Mutations in a minibinder designed against the Integrator subunit 14 VWFA domain

Target, the VWFA domain of Drosophila melanogaster Integrator complex subunit 14: TLIALDASLSMLRPVPGRNEHTYQSLATKGIQHLLDNLTAAGKLEHVALLSYSTTAELKVDFTRDYDQVRQAVKKVEPVDKACLMSMLKAVVSIMSPWGNQNILQVVVFTD

Starting minibinder, 74 residues: GPDELERVRYRAPVEAPPGVSFENEVLRPDRGAPLFVGTLRFTAATRPSPEALERILLAARRDARRRVAAEAAQ

A model of the two together, with the target as the first chain:
């Protein structure tokens, strides 16, 4: 599973109706929930973290150490604007050397 | 416990190309503006173009925003 987290400045906006949350804090909670579900399923999946704004950066390569992913999400510093195409080009590039039978699941978190 | 997140799953009116499956949901604590969560799944053999994947995500996110806006207008 590859988590693609929008790291643009718009994610710092407070969520209308819930001033104690930003879009980034919701994304963090959503990612933690995803990791909790994968843990309950037995930690069988490797998870990577890709953050993106105008460019995309692989913050954590595929690992079963979900705590590494949880910590990296907390350190994401929103900048610039969001560009889905930059993120998707990075996804295709990451998958490019893979064997044909490998399965990629990309979970995108964005406002 | 932590704040409850409302998760609303739905099937967007978006046709994924063969070999790609797509699921989407919206996360929000109450009736606030949504966070979009889109899940793409495919084998490496499929080798989808970034443009095809972008088309799916943009269409699904637009539909999700429309649904939330319509719900908030009630």
């Amino acid at each position: 599973t590859l988590i693609a987290l929008d790291a643009s400045l718009s994610m710092l906006r407070p969520v209308p109706g819930r001033n104690e949350h930003t879009y980034q804090s919701l994304a963090t909670k959503g990612i933690q929930h995803l990791l909790d579900n994968l843990t309950a399923a037995g930690k069988l999946e490797h998870v990577a973290l890709l953050s993106y704004s105008t460019t995309a950066e692989l913050k954590v390569d595929f690992t079963r150490d979900y705590d590494q992913v949880r910590q990296a999400v907390k350190k994401v510093e929103p900048v610039d604007k969001a560009c889905l195409m930059s993120m998707l080009k990075a996804v295709v590039s990451i998958m490019s050397p893979w064997g044909n039978q490998n399965i990629l699941q990309v979970v995108v978190f964005t406002d | 416990g932590p704040d409850e997140l409302e998760r609303v799953r739905y099937r967007a009116p978006v046709e994924a190309p063969p070999g790609v499956s797509f699921e989407n949901e919206v996360l929000r604590p109450d009736r606030g503006a949504p966070l979009f969560v889109g899940t793409l799944r495919f084998t490496a053999a499929t080798r989808p173009s970034p443009e095809a994947l972008e088309r799916i995500l943009l269409a699904a996110r637009r539909d999700a925003r429309r649904r939330v806006a319509a719900e908030a207008a009630q």

The site comprised a target strand (I103 to T110) and the helices and loops around it. The binder's third strand paired with that strand, its helix lay against target L84 to V92, and its loops reached target P16, R18, L26 and K29 at one end and N100 and N102 at the other. All structures and binding effects described here were computed, and none was measured. Each variant was made from, and compared with, the current lead, initially the starting design. Mutations always refer to the binder.

1. F42W enlarged a third-strand residue that touched target M95 and L104 and formed a backbone hydrogen bond with L104. The variant ranked about the same and was not retained. Tryptophan kept these contacts and also reached target V91 and V106, so the hydrophobic patch appeared to accept the larger ring without clear benefit.

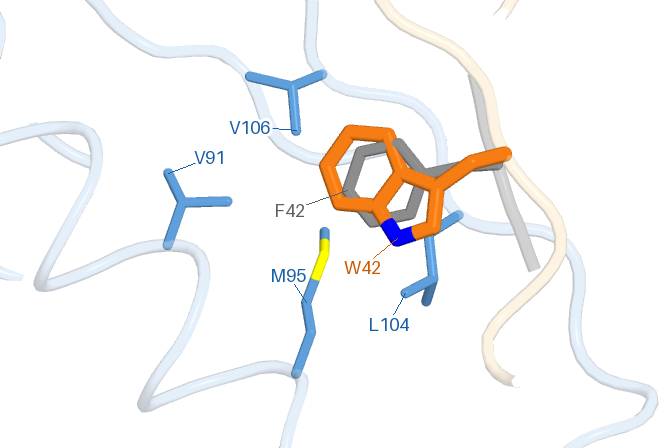
F42W beside target V91, M95, L104 and V106, with the old side chain gray, the new one orange and target residues blue. Throughout, dashed lines are the polar contacts of just the one model drawn; some don't hold up in repeat predictions, and the text doesn't count them.

2. P29M replaced a loop proline that rested on target V15 and R18. The calculation favored this variant, which became the current lead. Methionine lay against target H21, L26 and K29, while binder L35 gained contacts with target M11 and D111. A long, flexible, nonpolar side chain probably covered the surface around L26 better than the compact proline ring.

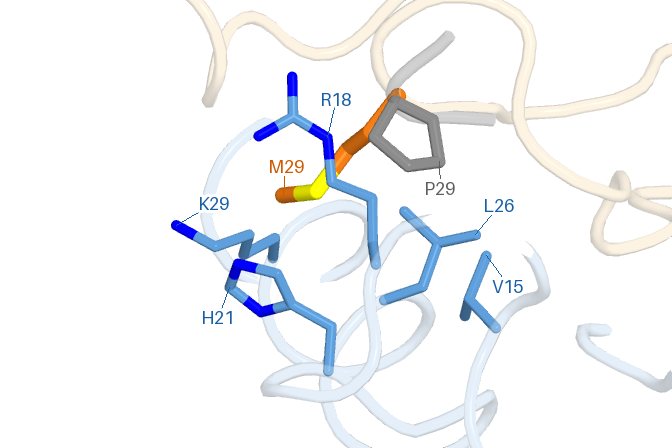
P29M with target V15, R18, H21, L26 and K29.

3. F22V/N24E/F42W combined changes at two second-strand positions that had no persistent target contact with replacement of the phenylalanine on target M95 and L104. It ranked better, and all three mutations were carried forward. W42 again reached target V91 and V106, V22 and E24 stayed off the interface, and binder A33 gained a backbone hydrogen bond with target P16. Since F42W alone had been neutral in the starting design, the gain could not be assigned to it or to any other single mutation.

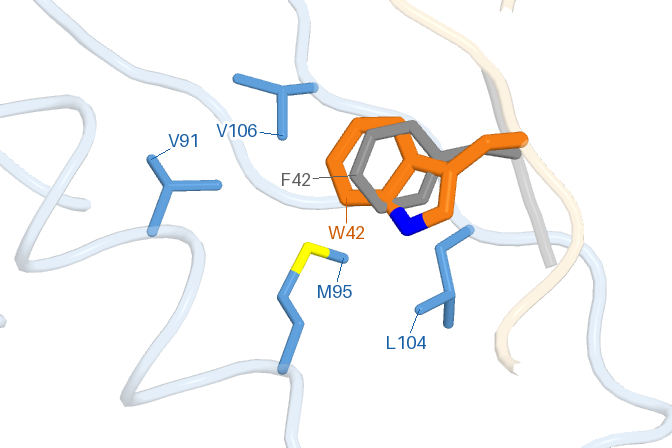
F42W with target V91, M95, L104 and V106.

4. G38F/A44G/A72L altered a strand glycine paired through its backbone with target V108, a loop alanine that touched N100 and L104 and hydrogen-bonded to N102, and a helix alanine without lasting target contact. The variant ranked worse. F38 touched target T110, G44 traded its packing for a further backbone bond with N100, and L72 made no stable contact. The bond from binder A33 to target P16 disappeared, but the responsible mutation was not identifiable.

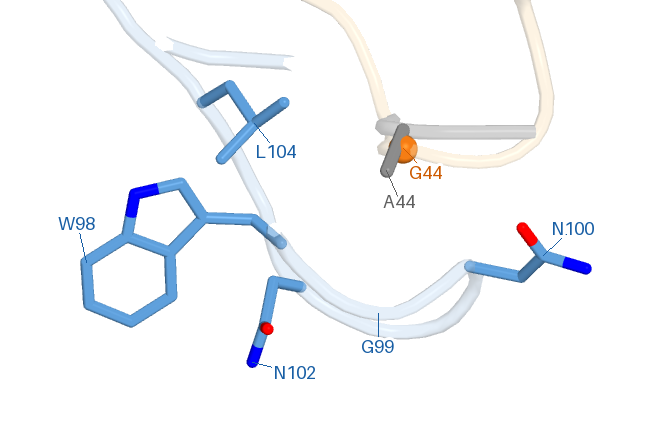
A44G with target W98, G99, N100, N102 and L104.

5. A12V/G38F changed a loop alanine away from the interface and the glycine paired with target V108. It was disfavored by the calculation. V12 remained out of contact, and F38 touched target T110 while binder L57 lost V108. The ring may have crowded the binder helix away from the target strand, although a contribution from A12V was not excluded.

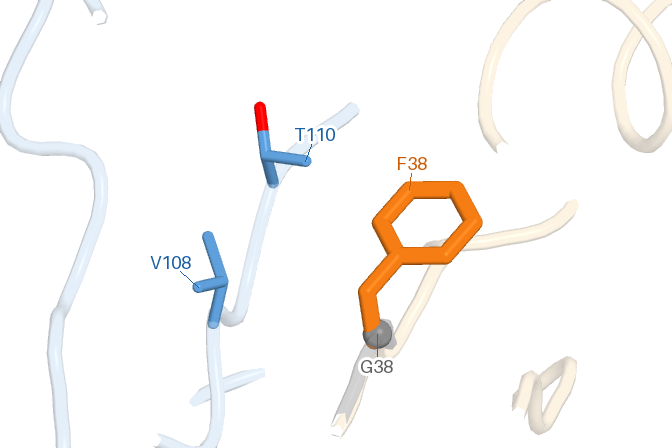
G38F with target V108 and T110.

6. T39M/R41S replaced two third-strand residues: T39 touched target Q105, and R41 lay on I103 while hydrogen-bonding to Q105. This variant ranked far worse. M39 shifted to target V107, and S41 only grazed L104 and Q105. Serine was probably too short to replace the arginine's packing and hydrogen bond, though the mutations were not separated.

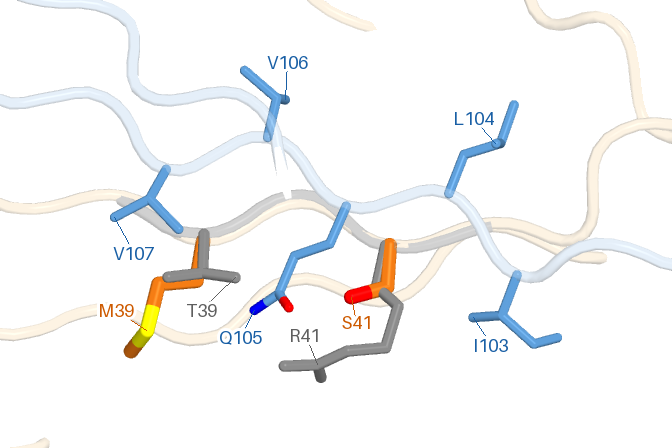
T39M/R41S with target I103, L104, Q105, V106 and V107.

7. A44G alone removed the methyl group from the alanine that touched target N100 and L104. The result ranked worse than the current lead. Glycine made backbone bonds with target N100 and N102, but the packing was gone, and binder R41 lost target I103. In this background, the added bond apparently did not compensate.

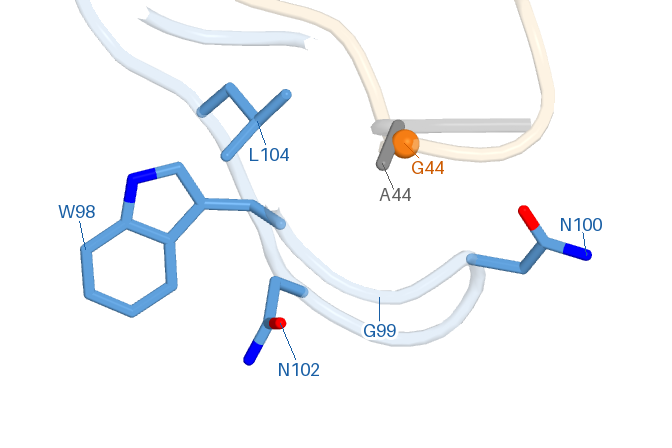
A44G with target W98, G99, N100, N102 and L104.

8. G38F alone placed an aromatic ring on the glycine that hydrogen-bonded to target V108. The calculation disfavored it. The backbone bond survived and the ring touched target T110, but the contacts of binder L57 with V108 and binder A33 with P16 were lost. This suggested that there was little room for a side chain here, and that G38F could explain at least part of the decline in variants 4 and 5.

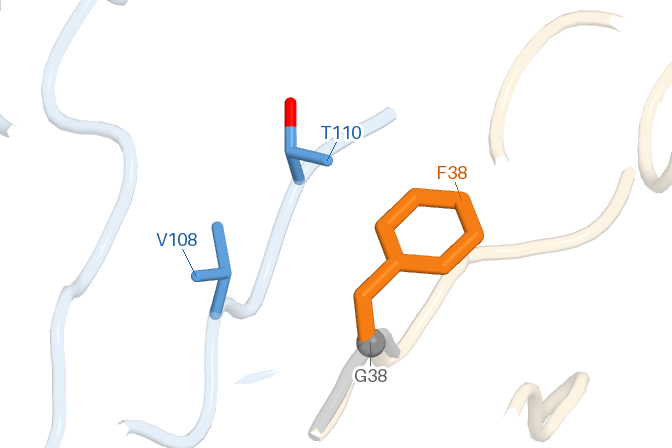
G38F with target V108 and T110.

9. P2W/P50M replaced an N-terminal proline whose backbone bonded to target R18 and a helix proline that lay on L88, K89 and V92. The pair ranked worse. W2 settled against target H21, S25, L26 and K29, and M50 added M85, while binder L5 lost L26 and salt bridges to R18 moved from binder D3 to E4 and D30. Tryptophan may have displaced useful contacts, or losing the prolines may have loosened the backbone.

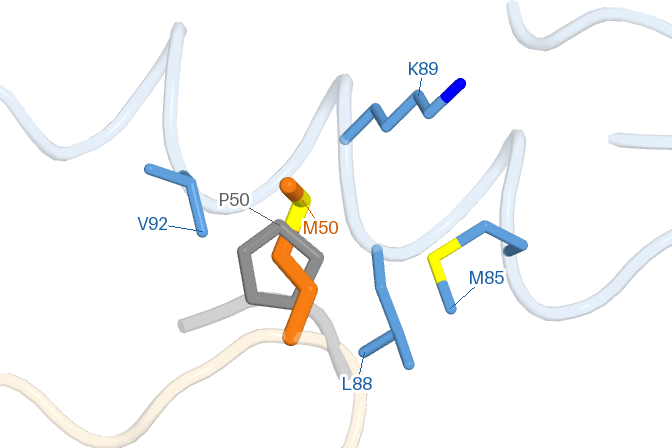
P50M with target M85, L88, K89 and V92.

10. D30L made a hydrophobic residue of the loop aspartate whose backbone hydrogen-bonded to target R18. It was strongly disfavored. Leucine made only marginal contact with R18, and binder A33 lost its bond with target P16. Aspartate, which had formed a salt bridge with R18 in several other models, probably suited this positively charged loop and helped position the neighboring backbone.

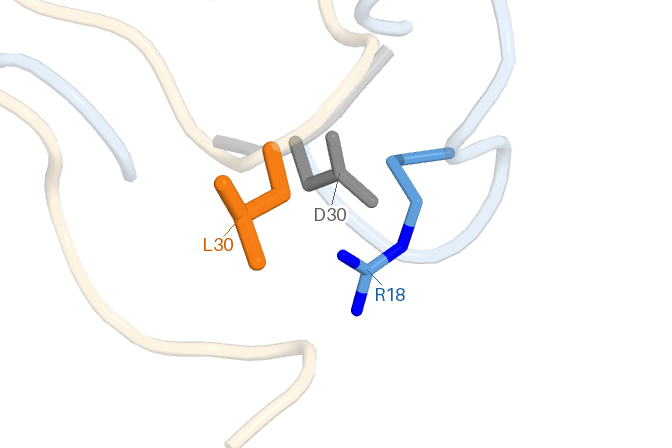
D30L with target R18.

11. W42M exchanged the tryptophan covering target V91, M95, L104 and V106 for a slimmer side chain. The variant ranked worse. Methionine kept the backbone bond with L104 but packed only against M95. Together with the similar ranking of phenylalanine and tryptophan in variant 1, this suggested that the patch preferred a broad aromatic ring.

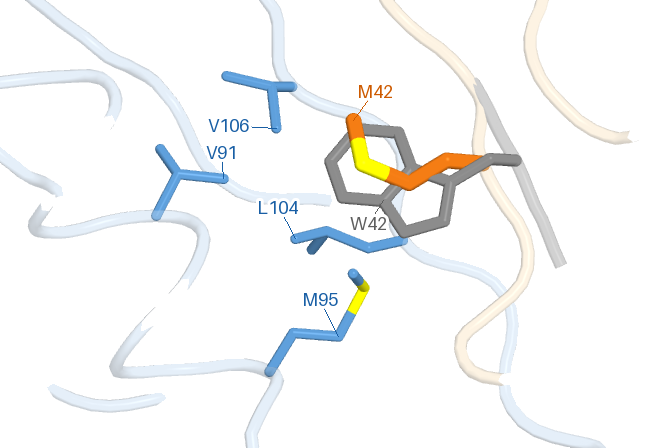
W42M with target V91, M95, L104 and V106.

12. G38L/A44S enlarged both the glycine paired with target V108 and the alanine beside N100, N102 and L104. The calculation disfavored the combination. L38 kept its backbone bond without adding any packing, and S44 hydrogen-bonded to the backbone of target G99 and N100 in place of the alanine's contacts. Crowding at position 38 was again plausible, but the serine could also have contributed.

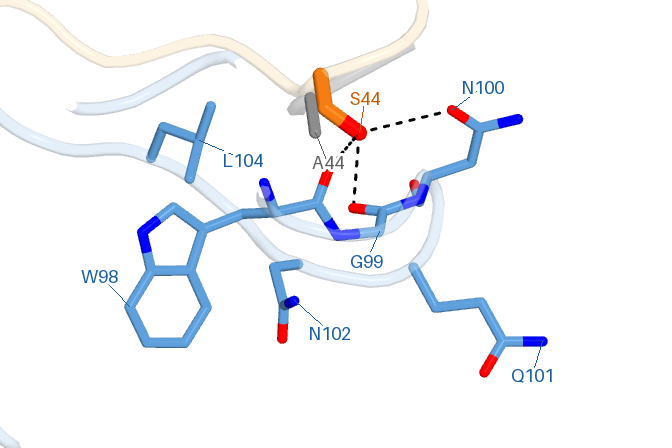
A44S with target W98, G99, N100, Q101, N102 and L104.

13. F36H changed a third-strand residue whose only persistent target contact was a backbone hydrogen bond with T110. It ranked far worse. Histidine preserved that bond, so the direct contacts did not explain the result. Binder L27, L35 and L57 lost target F109, D111 and V108, respectively, hinting that the more hydrophobic phenylalanine supported the surrounding structure.

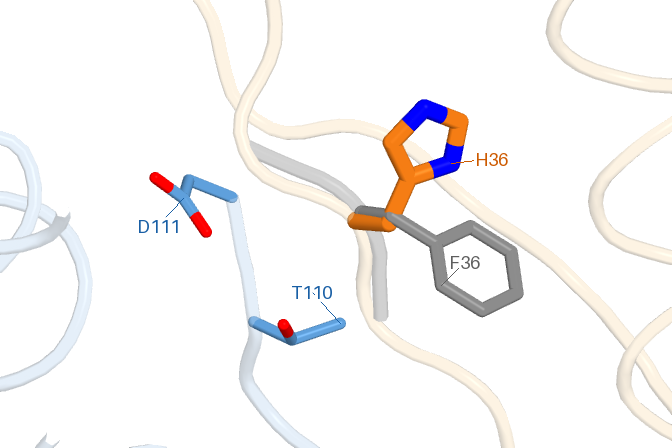
F36H with target T110 and D111.

14. G38S/A44D introduced polar side chains at the glycine bonded to target V108 and the alanine touching N100 and L104. The calculation strongly disfavored this variant. S38 retained the strand pairing, whereas D44 lay against target G99 and N100 and lost the backbone bond with N102. An unpartnered charge near backbone carbonyls may have been costly, although neither mutation was examined alone.

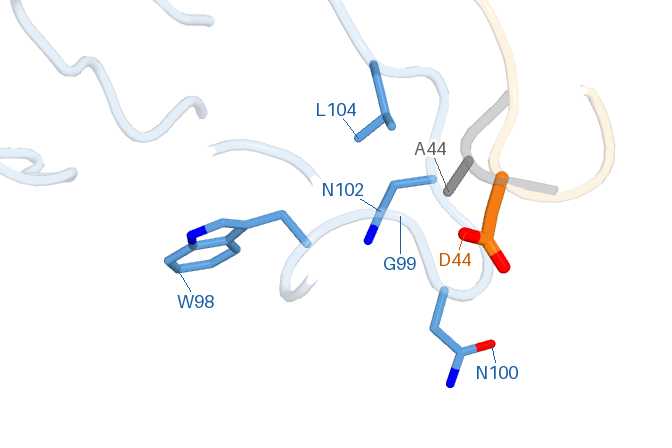
A44D with target W98, G99, N100, N102 and L104.

15. E23A/A44G shortened a second-strand glutamate with no sustained target contact and the alanine on target N100 and L104. It ranked better and became the current lead, with both mutations retained. G44 bonded to the backbone of target N100 and N102, as in variant 7, and A23 stayed out of contact. Because A44G alone had been disfavored, the gain apparently depended on E23A, by itself or in combination. The contacts did not reveal why.

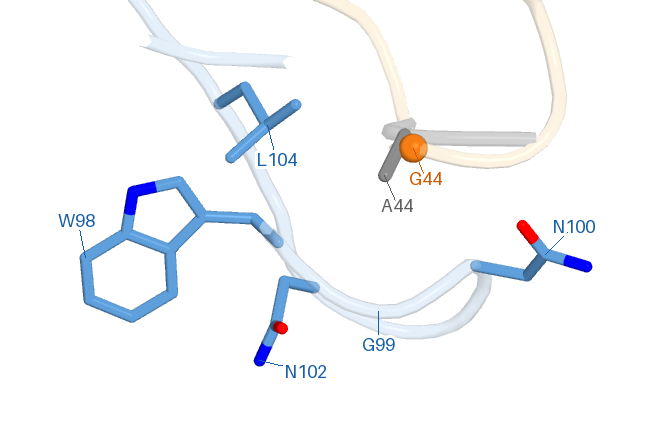
A44G with target W98, G99, N100, N102 and L104.

16. R7L/G38N/L53K changed a first-strand arginine at the fringe of target H33 and N37, the glycine paired with V108, and a helix leucine on L88. The variant ranked far worse. No reliable binding arrangement was predicted, so new contacts could not be assessed. A side chain at position 38 and a charge against hydrophobic L88 were both plausible causes.

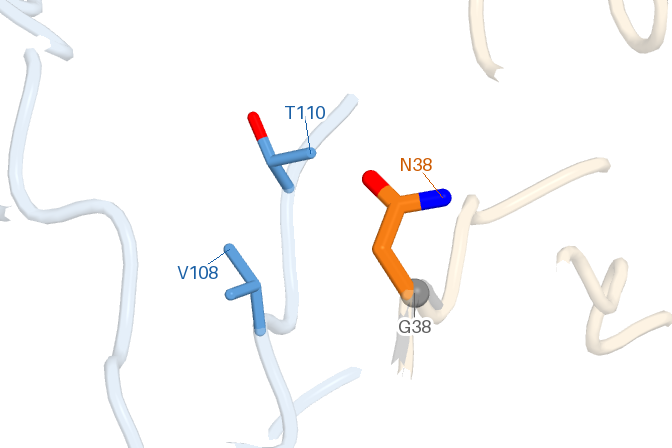
G38N with target V108 and T110.

17. L35F/F36T/L53S replaced the leucine nestled among target M11, Y23, L26, A27 and F109 to D111, the phenylalanine paired with T110, and the leucine on L88. It was strongly disfavored, and the binder could not be placed on the target with confidence. Reshaping one hydrophobic residue while making two others small and polar may have weakened both the fold and the interface.

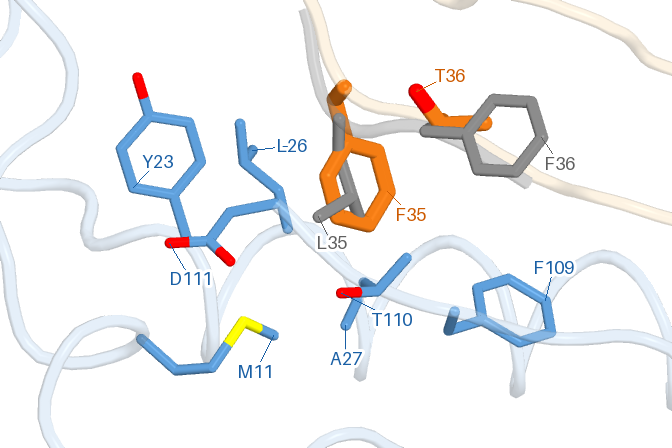
L35F/F36T with target M11, Y23, L26, A27, F109, T110 and D111.

18. D3S/L35W/G44A altered an aspartate salt-bridged to target R18 but close to E20, the leucine in the pocket between M11, L26 and F109, and the glycine bonded to N100 and N102. This combination ranked far worse. S3 had no lasting contact, W35 no longer reached target M11, T110 or D111, and A44 regained its earlier packing. Binder P2 and D30 also lost their bonds to R18. Poor fit of the tryptophan and release of R18 were likely factors, but their shares were unresolved.

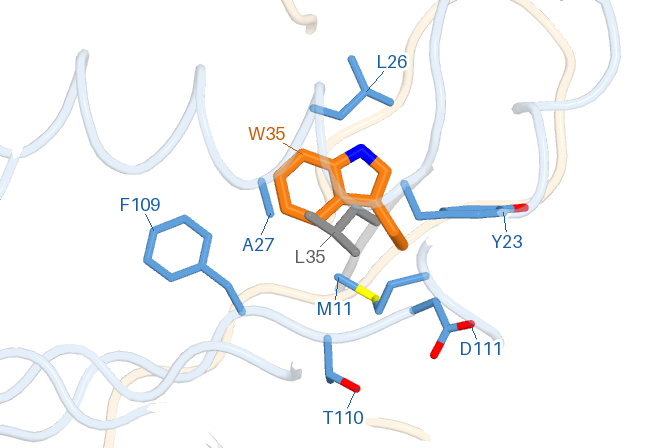
L35W with target M11, Y23, L26, A27, F109, T110 and D111.

19. M29K put a positive charge in place of the methionine lying on target R18, H21 and L26. The calculation strongly disfavored it. The lysine packed only on H21 and sat close to the target's own K29, while binder P2 and D3 lost their interactions with R18. Charge repulsion and lost nonpolar contact with L26 probably both contributed.

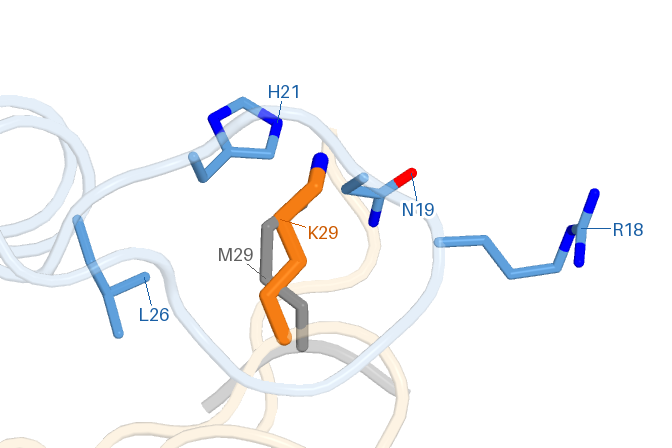
M29K with target R18, N19, H21 and L26.

The best design overall was variant 15, carrying F22V/E23A/N24E/P29M/F42W/A44G. It ranked far better than the starting design, and its interface was predicted with confidence.

Final sequence: GPDELERVRYRAPVEAPPGVSVAEEVLRMDRGAPLFVGTLRWTGATRPSPEALERILLAARRDARRRVAAEAAQ

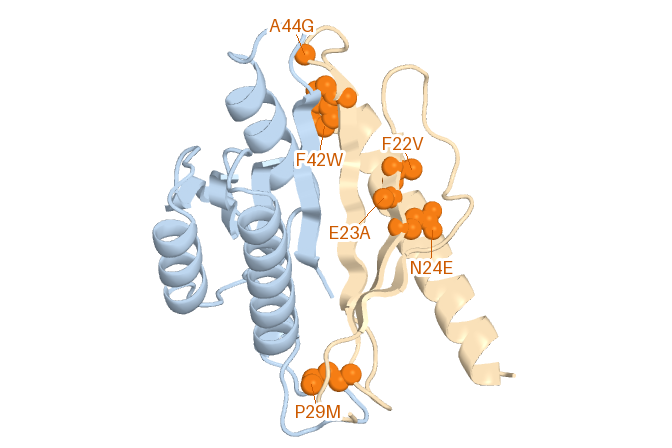
The final complex, with the target pale blue, the binder pale orange and side chains that differ from the start shown as orange spheres.

For this target, the predictions favored a binder strand whose positions 36, 38, 40 and 42 paired by backbone hydrogen bonds with target T110, V108, V106 and L104. Along it, they favored phenylalanine at 36, glycine at 38 and an aromatic ring at 42 for the patch around target M95. Leucine at 35, in the pocket near target L26 and F109, and the T39/R41 pair over target I103 and Q105 also appeared worth keeping, as did L53 against target L88, although these were changed only in combinations. Position 44 suited a minimal residue, with glycine favored only alongside E23A.

Near target R18, L26 and K29, the predictions favored nonpolar methionine at binder position 29 and acidic aspartate at 30. They argued against positive charge at 29, leucine at 30, histidine at 36, methionine at 42 and added bulk at 38. Extra contacts did not by themselves improve predicted binding, particularly when existing ones were displaced.